Interviewer: The target is an Fe-S metabolism associated domain-containing protein from Gammaproteobacteria.

Target sequence: MIYDDLSTVSLAQLLATDNWQSKYRLITDWGRLIAPKPDLRQPMYVIKGCEASAWMAHDYSEGRHRFAFDSDSRVIKGLAALLLVHIDDKTDGELAQLNLAGLLREAGLEKHMTPSRNNGFRAMAIRACELAGVEAGLN

Starting nanobody, numbered sequentially: QVQLQESGGGLVQPGGSLRLSCAASGSIAGLLLVGWYRQPPGKQREWVATIFESGSLDYADSVKGRFAISRDNAKNTVYLQMNDLKPEDTAVYYCNALTDDGDSWGQGTQVTVSS

Folding the sequences together gives this model.
């Protein structure tokens, strides 16, 4: 399984960006960090509820959760990068303390993104929690 | 890469109106955003207005209430309606679009507000 280096991605960077045109550009730049993964593009990895084609795989090894992601959409990849920096390479204890609903709300993307993009972001967070066996808190 | 062509600039008196057009070489429905920028004489380029893929709008404070951005997907064109023009609105106006591949810019169209 190939994993991406998302160390330059942060919610703080998104929040510090002071206009939406720049926030959009930042998200698409983050999308470039998620490399194509042809082996991930299989029915078993499909994220349901995302209009763009999106795939996620999960591994749990040595007490840590790992996630791999692919999509045909750079914006969806960028949103996935924001999610992944908060959940990838985490222990059960670290994931249990994570507030994904808070992350989605704090990112504040629904104002200028289509409902399809926002639903996709929510769907990938729900799927990650299902794979990791943790509560999403996303009602 | 999408190509952008601005038009509609010209000379207008204070208080007058102009409508700028930004025609795209392809569908604008697939663009993440389209914005207008301007460069006043001797100054740096500054942001004016943006229409996002969702249809939501945003404006610089200096133009709120006077300018309106809109789009016509059938004509692949984004408009900037400029009302109550002032001498400080004099600038070259540029259209910009964000795609998955990065930014595209038009050539600019001159707007001059003078009596």
């Amino acid at each position: 399984m190939i994993y991406d280096d998302l160390s330059t991605v942060s919610l703080a960077q998104l929040l510090a960006t002071d206009n939406w045109q720049s926030k959009y550009r930042l998200i698409t730049d983050w999308g470039r960090l998620i490399a194509p993964k042809p082996d991930l593009r299989q029915p078993m990895y499909v994220i349901k509820g995302c209009e763009a084609s999106a795939w996620m795989a999960h591994d749990y090894s040595e007490g840590r959760h790992r996630f791999a992601f692919d999509s045909d959409s750079r914006v969806i990849k960028g949103l996935a990068a924001l999610l992944l920096v908060h959940i990838d390479d985490k222990t059960d204890g670290e994931l249990a303390q994570l507030n994904l609903a808070g992350l989605l709300r704090e990112a504040g993307l629904e104002k200028h993104m289509t409902p399809s993009r926002n639903n996709g972001f929510r769907a990938m967070a729900i799927r990650a929690c299902e794979l990791a066996g943790v509560e999403a808190g996303l009602n | 890469q999408v190509q952008l062509q601005e038009s509609g600039g010209g000379l207008v008196q204070p208080g007058g109106s102009l409508r700028l057009s930004c025609a795209a070489s392809g569908s604008i429905a697939g663009l993440l955003l389209v914005g207008w920028y301007r460069q006043p004489p001797g100054k740096q380029r500054e942001w004016v207005a943006t229409i996002f893929e969702s249809g939501s709008l945003d404006y610089a404070d200096s133009v709120k209430g006077r300018f309106a951005i809109s789009r016509d997907n059938a004509k692949n064109t984004v408009y900037l309606q400029m009302n109550d023009l002032k001498p400080e609105d004099t600038a070259v106006y540029y259209c910009n679009a964000l795609t998955d591949d990065g930014d595209s810019w038009g050539q600019g169209t001159q707007v001059t507000v003078s009596s």

Designer: All structures and effects on binding come from computational predictions, not measurements.

Interviewer: Do F52→W and G102→R weaken or strengthen the nanobody's predicted grip?

Designer: They weaken it greatly. In CDR2, F52 sits against target W20, Q21, Y24 and H112, while G102 in CDR3 grazes target R32. The variant has no reliable pose. Tryptophan may crowd its site, or arginine may repel R32, but this step cannot separate them.

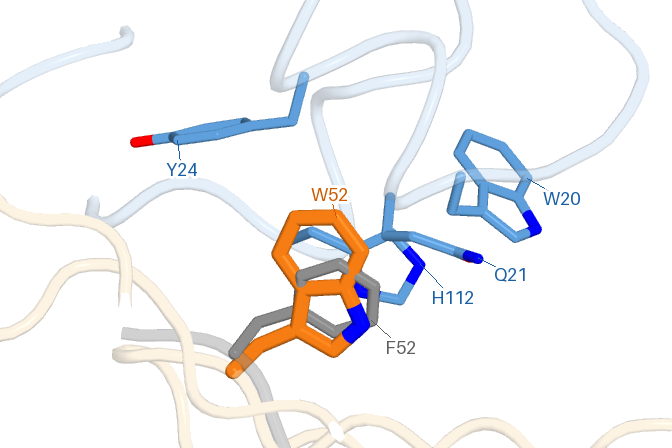
F52→W beside target W20, Q21, Y24 and H112, with the old side chain gray, the new one orange and the target's residues blue. Only one of the repeated predictions is pictured each time, with dashes for its possible hydrogen bonds; a bond that most other predictions lack is treated as absent in the text.

Interviewer: Does S56→F bring stronger predicted binding than the parent sequence?

Designer: No, it roughly matches it. This CDR2 position trades a hydrogen bond to target H112 for packing against K111 and H112, apparently an even exchange. We keep serine.

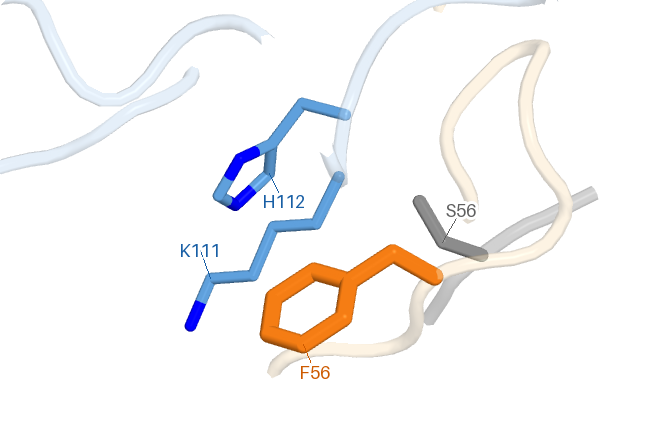
S56→F with target K111 and H112.

Interviewer: After F52→W, E53→D and D100→M, how does the binder compare?

Designer: It is predicted to bind far worse, with no dependable pose. In the parent, E53 hydrogen-bonds to target Y24 and forms a salt bridge with R117, which the shorter aspartate may struggle to reach. Methionine also removes a charge from CDR3 beside target R74. W52 has now appeared in two large losses, though never alone.

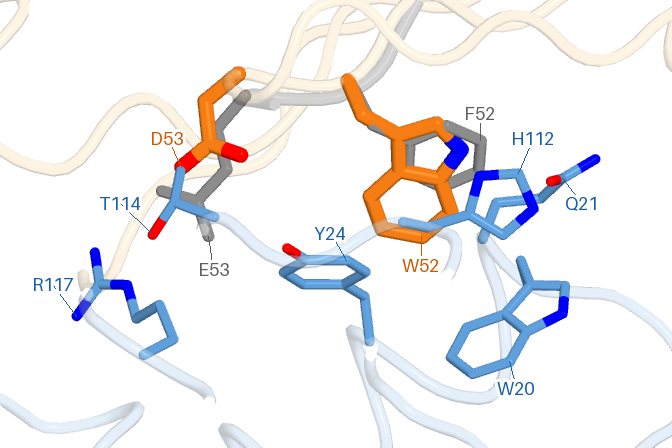
F52→W and E53→D laid onto the earlier design's pose, with target W20, Q21, Y24, H112, T114 and R117.

Interviewer: Is predicted binding increased, decreased or unchanged by L32→M?

Designer: Decreased. L32 in CDR1 rests on target Y24 and V75. Methionine keeps both and adds T28, while the framework gains contacts with target N19 and Q21. Those contacts don't explain the loss, though leucine's shape may simply fit better.

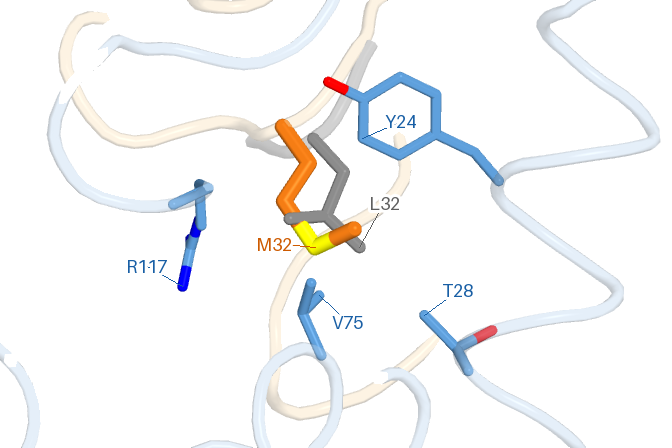
L32→M with target Y24, T28, V75 and R117.

Interviewer: What do L32→Q, S54→P and D100→Y do to the modelled grip?

Designer: They weaken it sharply, leaving the pose uncertain. Glutamine makes a hydrophobic contact polar, proline removes the CDR2 hydroxyl that bonds to target H112's backbone, and tyrosine replaces an acid beside target R74. Any of these could contribute.

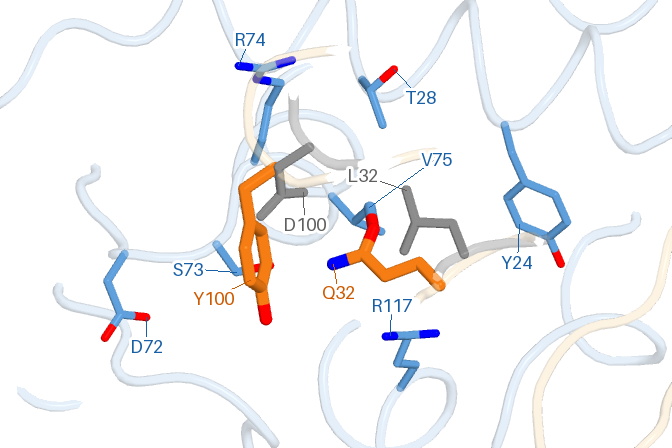
L32→Q and D100→Y with target Y24, T28, D72, S73, R74, V75 and R117.

Interviewer: Should we expect stronger binding from E53→A and L98→Q?

Designer: No, predicted binding is much weaker, and no convincing pose emerges. Alanine cannot pair with target R117, and glutamine puts a polar group where CDR3's L98 lies against target Y24 and R25. Their separate costs are unknown.

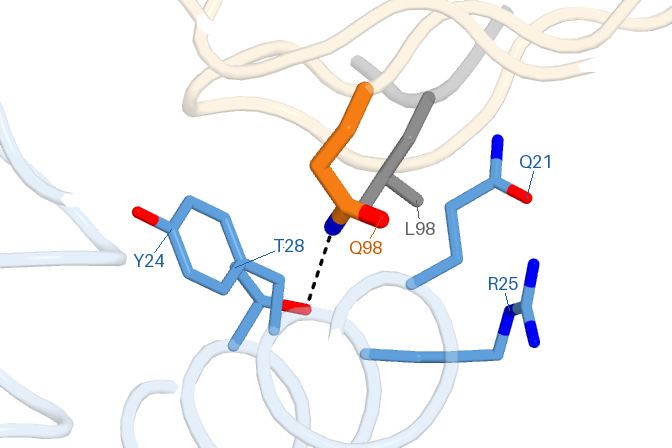
L98→Q with target Q21, Y24, R25 and T28.

Interviewer: How does the binder compare with the parent after D100→E and D103→E?

Designer: It is predicted to bind better, and becomes the parent sequence. D100 packed against target R74 and bonded to it through its own backbone. E100 hydrogen-bonds to target S73 and the backbone of R74 and V75, and forms a salt bridge with R117. E103 retains the salt bridge to target R25, and N96 gains a bond to target Q21. The extra reach at position 100 is a plausible cause, but neither mutation is tested alone.

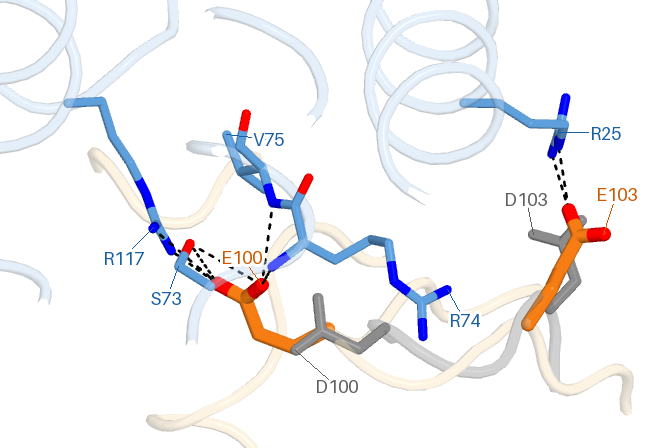
D100→E and D103→E with target R25, S73, R74, V75 and R117.

Interviewer: How would you classify the effect of G102→S?

Designer: Predicted binding increases, so serine is carried forward. Glycine only brushed target R32, and serine makes no lasting contact, but neighboring D101 gains a salt bridge to target R74. Serine may act indirectly, by restraining the CDR3 loop.

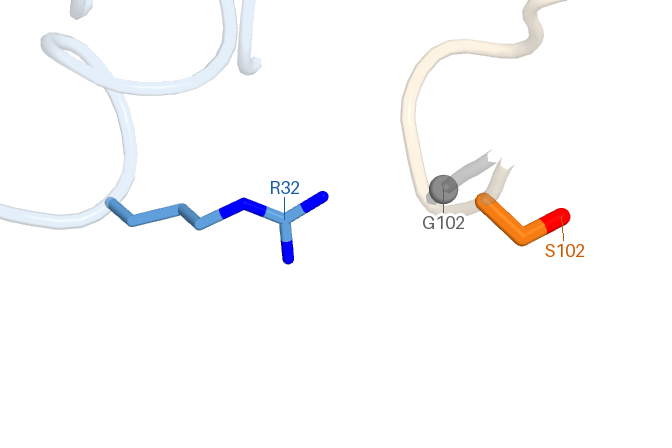
G102→S with target R32.

Interviewer: Do L32→S and E100→R loosen or tighten the predicted grip?

Designer: They loosen it greatly. S32 hydrogen-bonds to target Y24 but gives up leucine's packing. R100 loses glutamate's hydrogen bonds and salt bridge, and brings positive charge toward target R74 and R117. Framework contacts shift too, with W47 leaving target Q21. Both mutations could be costly.

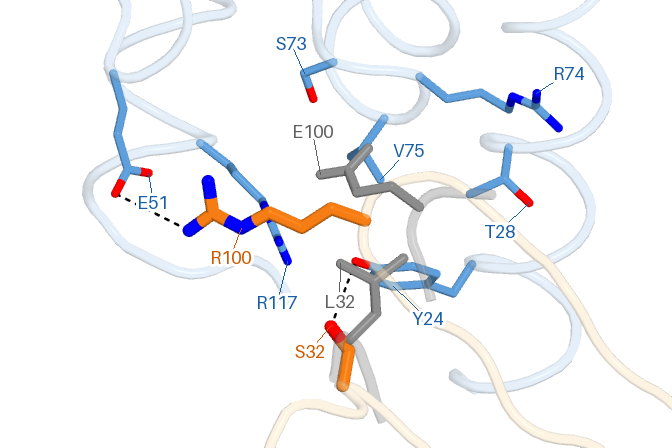
E100→R and L32→S with target Y24, T28, E51, S73, R74, V75 and R117.

Interviewer: Do G30→S, L33→F and L57→T give stronger predicted binding?

Designer: No, it is about the same, and the parent stays. In CDR1, position 30 remains without a stable contact, and F33 covers target Q21 and Y24 as leucine did. Position 57 in CDR2 still just skims target H112. Elsewhere, new loop contacts may offset lost framework ones.

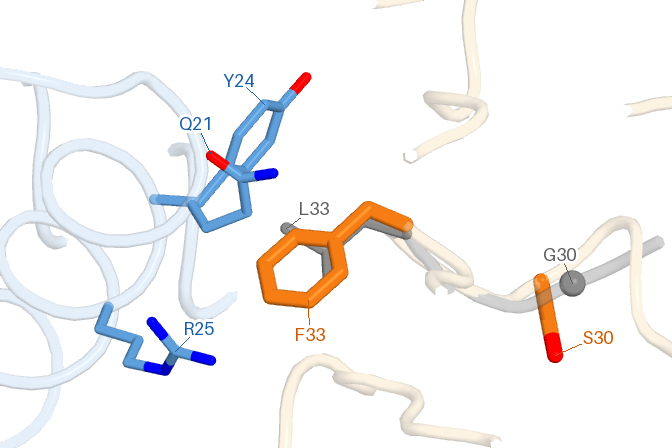
L33→F and G30→S with target Q21, Y24 and R25.

Interviewer: Following L33→F, S54→P and T99→S, how does it compare?

Designer: It binds better in the prediction, and all three enter the parent sequence. Proline gives up the bond to target H112's backbone but nestles against H112, M113 and T114. F33 keeps the same partners, and S99 in CDR3 lightly touches target T28, where threonine had no steady contact. N96 also gains a bond to target R25. Proline may both pack and stiffen CDR2, although it isn't isolated here. Evidently it was not enough by itself to rule out the earlier variant that contained it.

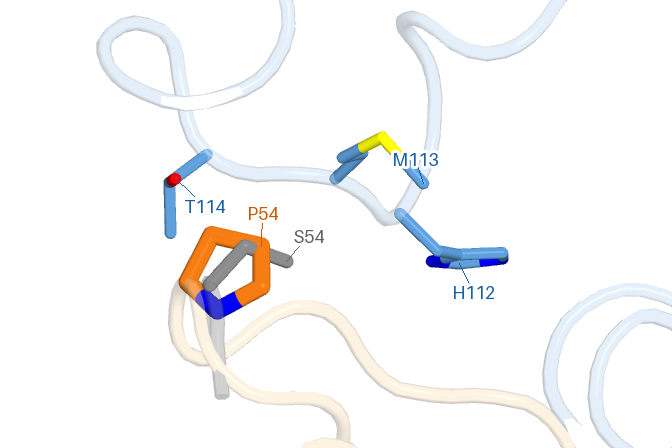
S54→P with target H112, M113 and T114.

Interviewer: Is predicted binding raised, lowered or unchanged by G30→S and P54→S?

Designer: Lowered. S54 recovers its bond to target H112's backbone, but its packing shrinks to T114. S30 loses glycine's faint contact with target R117. Since G30→S appeared in a neutral step, losing proline is the likelier cause, though that remains an inference.

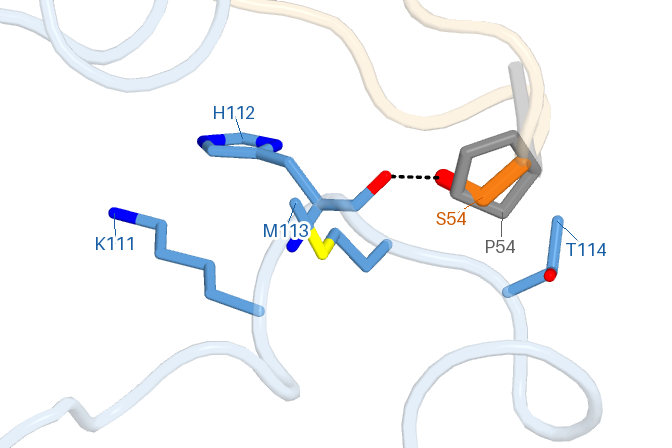
P54→S with target K111, H112, M113 and T114.

Interviewer: Do E53→Q and L98→M weaken or strengthen the computed grip?

Designer: They weaken it. Q53 still touches target T114, but the salt bridge to R117 becomes a neutral hydrogen bond. M98 adds target T28 to Y24 and R25, while N96 loses its bond to R25. The missing charge may matter, but so may methionine's different fit.

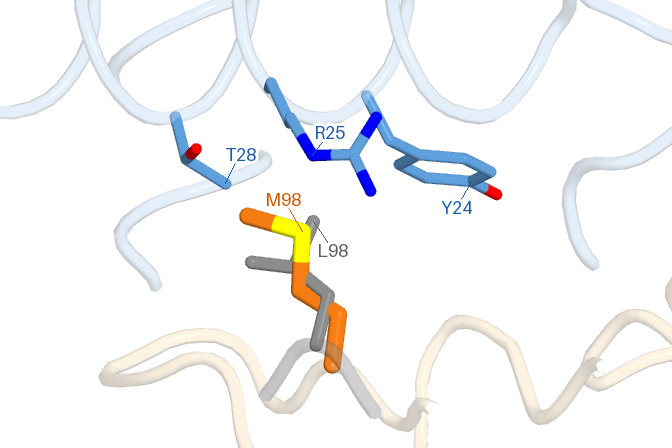
L98→M with target Y24, R25 and T28.

Interviewer: Does D101→S bring stronger binding?

Designer: No, predicted binding is level with the parent, which keeps D101. Both residues bond to target R74 through their own backbone, which probably explains why the side chain matters little in this parent.

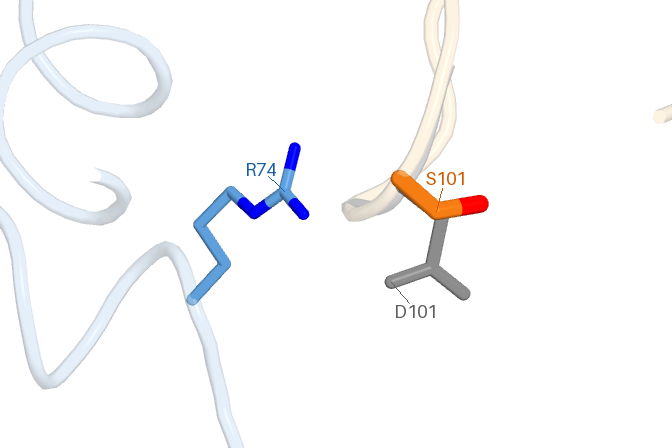
D101→S with target R74.

Interviewer: How does the binder fare after L32→I?

Designer: It is predicted to bind worse. Isoleucine touches target Y24 and V75 just as leucine does, so the contacts offer no explanation. Together with the methionine result, this suggests that shape matters here as well as hydrophobicity.

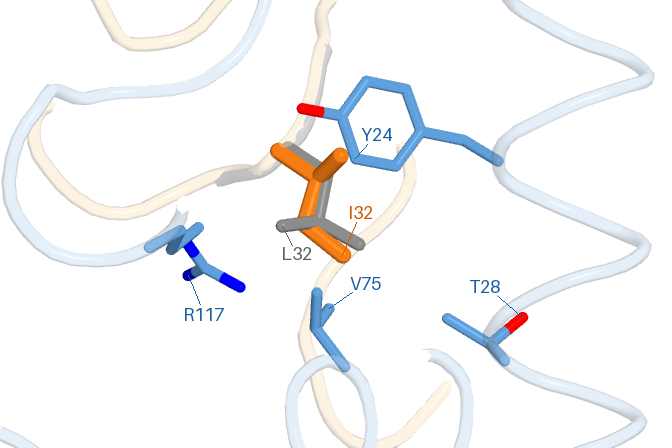
L32→I with target Y24, T28, V75 and R117.

Interviewer: How would you classify F52→T?

Designer: As a large decrease in predicted binding. Threonine retains target Y24 but loses W20 and H112, and added framework contacts with target N19 and Q21 do not compensate. Phenylalanine's ring seems well sized to span these aromatic side chains.

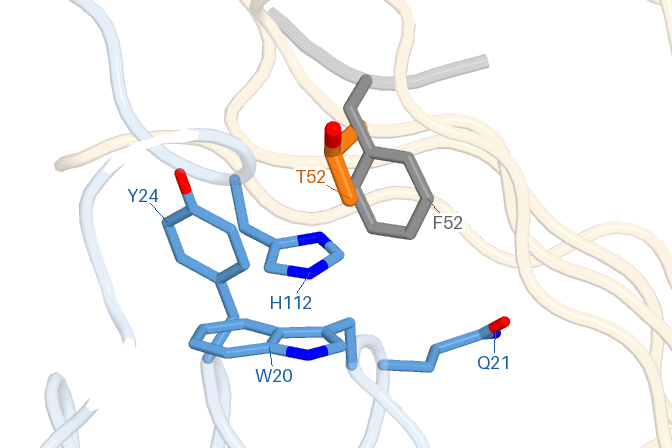
F52→T with target W20, Q21, Y24 and H112.

Interviewer: Which design is best overall?

Designer: The one carrying L33→F, S54→P, T99→S, D100→E, G102→S and D103→E. It is predicted to bind far better than the starting nanobody, with a confidently modelled interface.

Final sequence: QVQLQESGGGLVQPGGSLRLSCAASGSIAGLLFVGWYRQPPGKQREWVATIFEPGSLDYADSVKGRFAISRDNAKNTVYLQMNDLKPEDTAVYYCNALSEDSESWGQGTQVTVSS

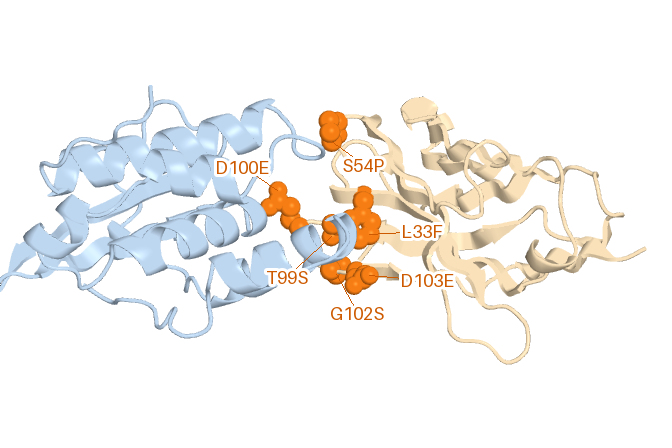
The whole final complex, with the target pale blue, the binder pale orange and side chains that differ from the start as orange spheres.

Interviewer: What does this target want from a binder?

Designer: The predictions favor closely fitted hydrophobic side chains around the target's helical Y24. The clearest cases are the binder's F52, which also reaches target W20 and H112, and L32, which reaches V75. L98 contributes packing too, and position 33 accepts leucine or phenylalanine. Proline at 54 appears to suit the target's H112–T114 loop.

Around that core, they favor acids facing the target's arginines: E53 and E100 toward R117, and E103 toward R25, with E100 also bonding to the S73–V75 stretch. S102 seems to help indirectly, while positions 56 and 101 tolerate the changes tried.

They argue against shrinking F52 or replacing L32, even conservatively. With less certainty, since these mutations came in combinations, they also disfavor tryptophan at 52, replacing L98, shortening or neutralizing E53, and removing or reversing the charge at 100.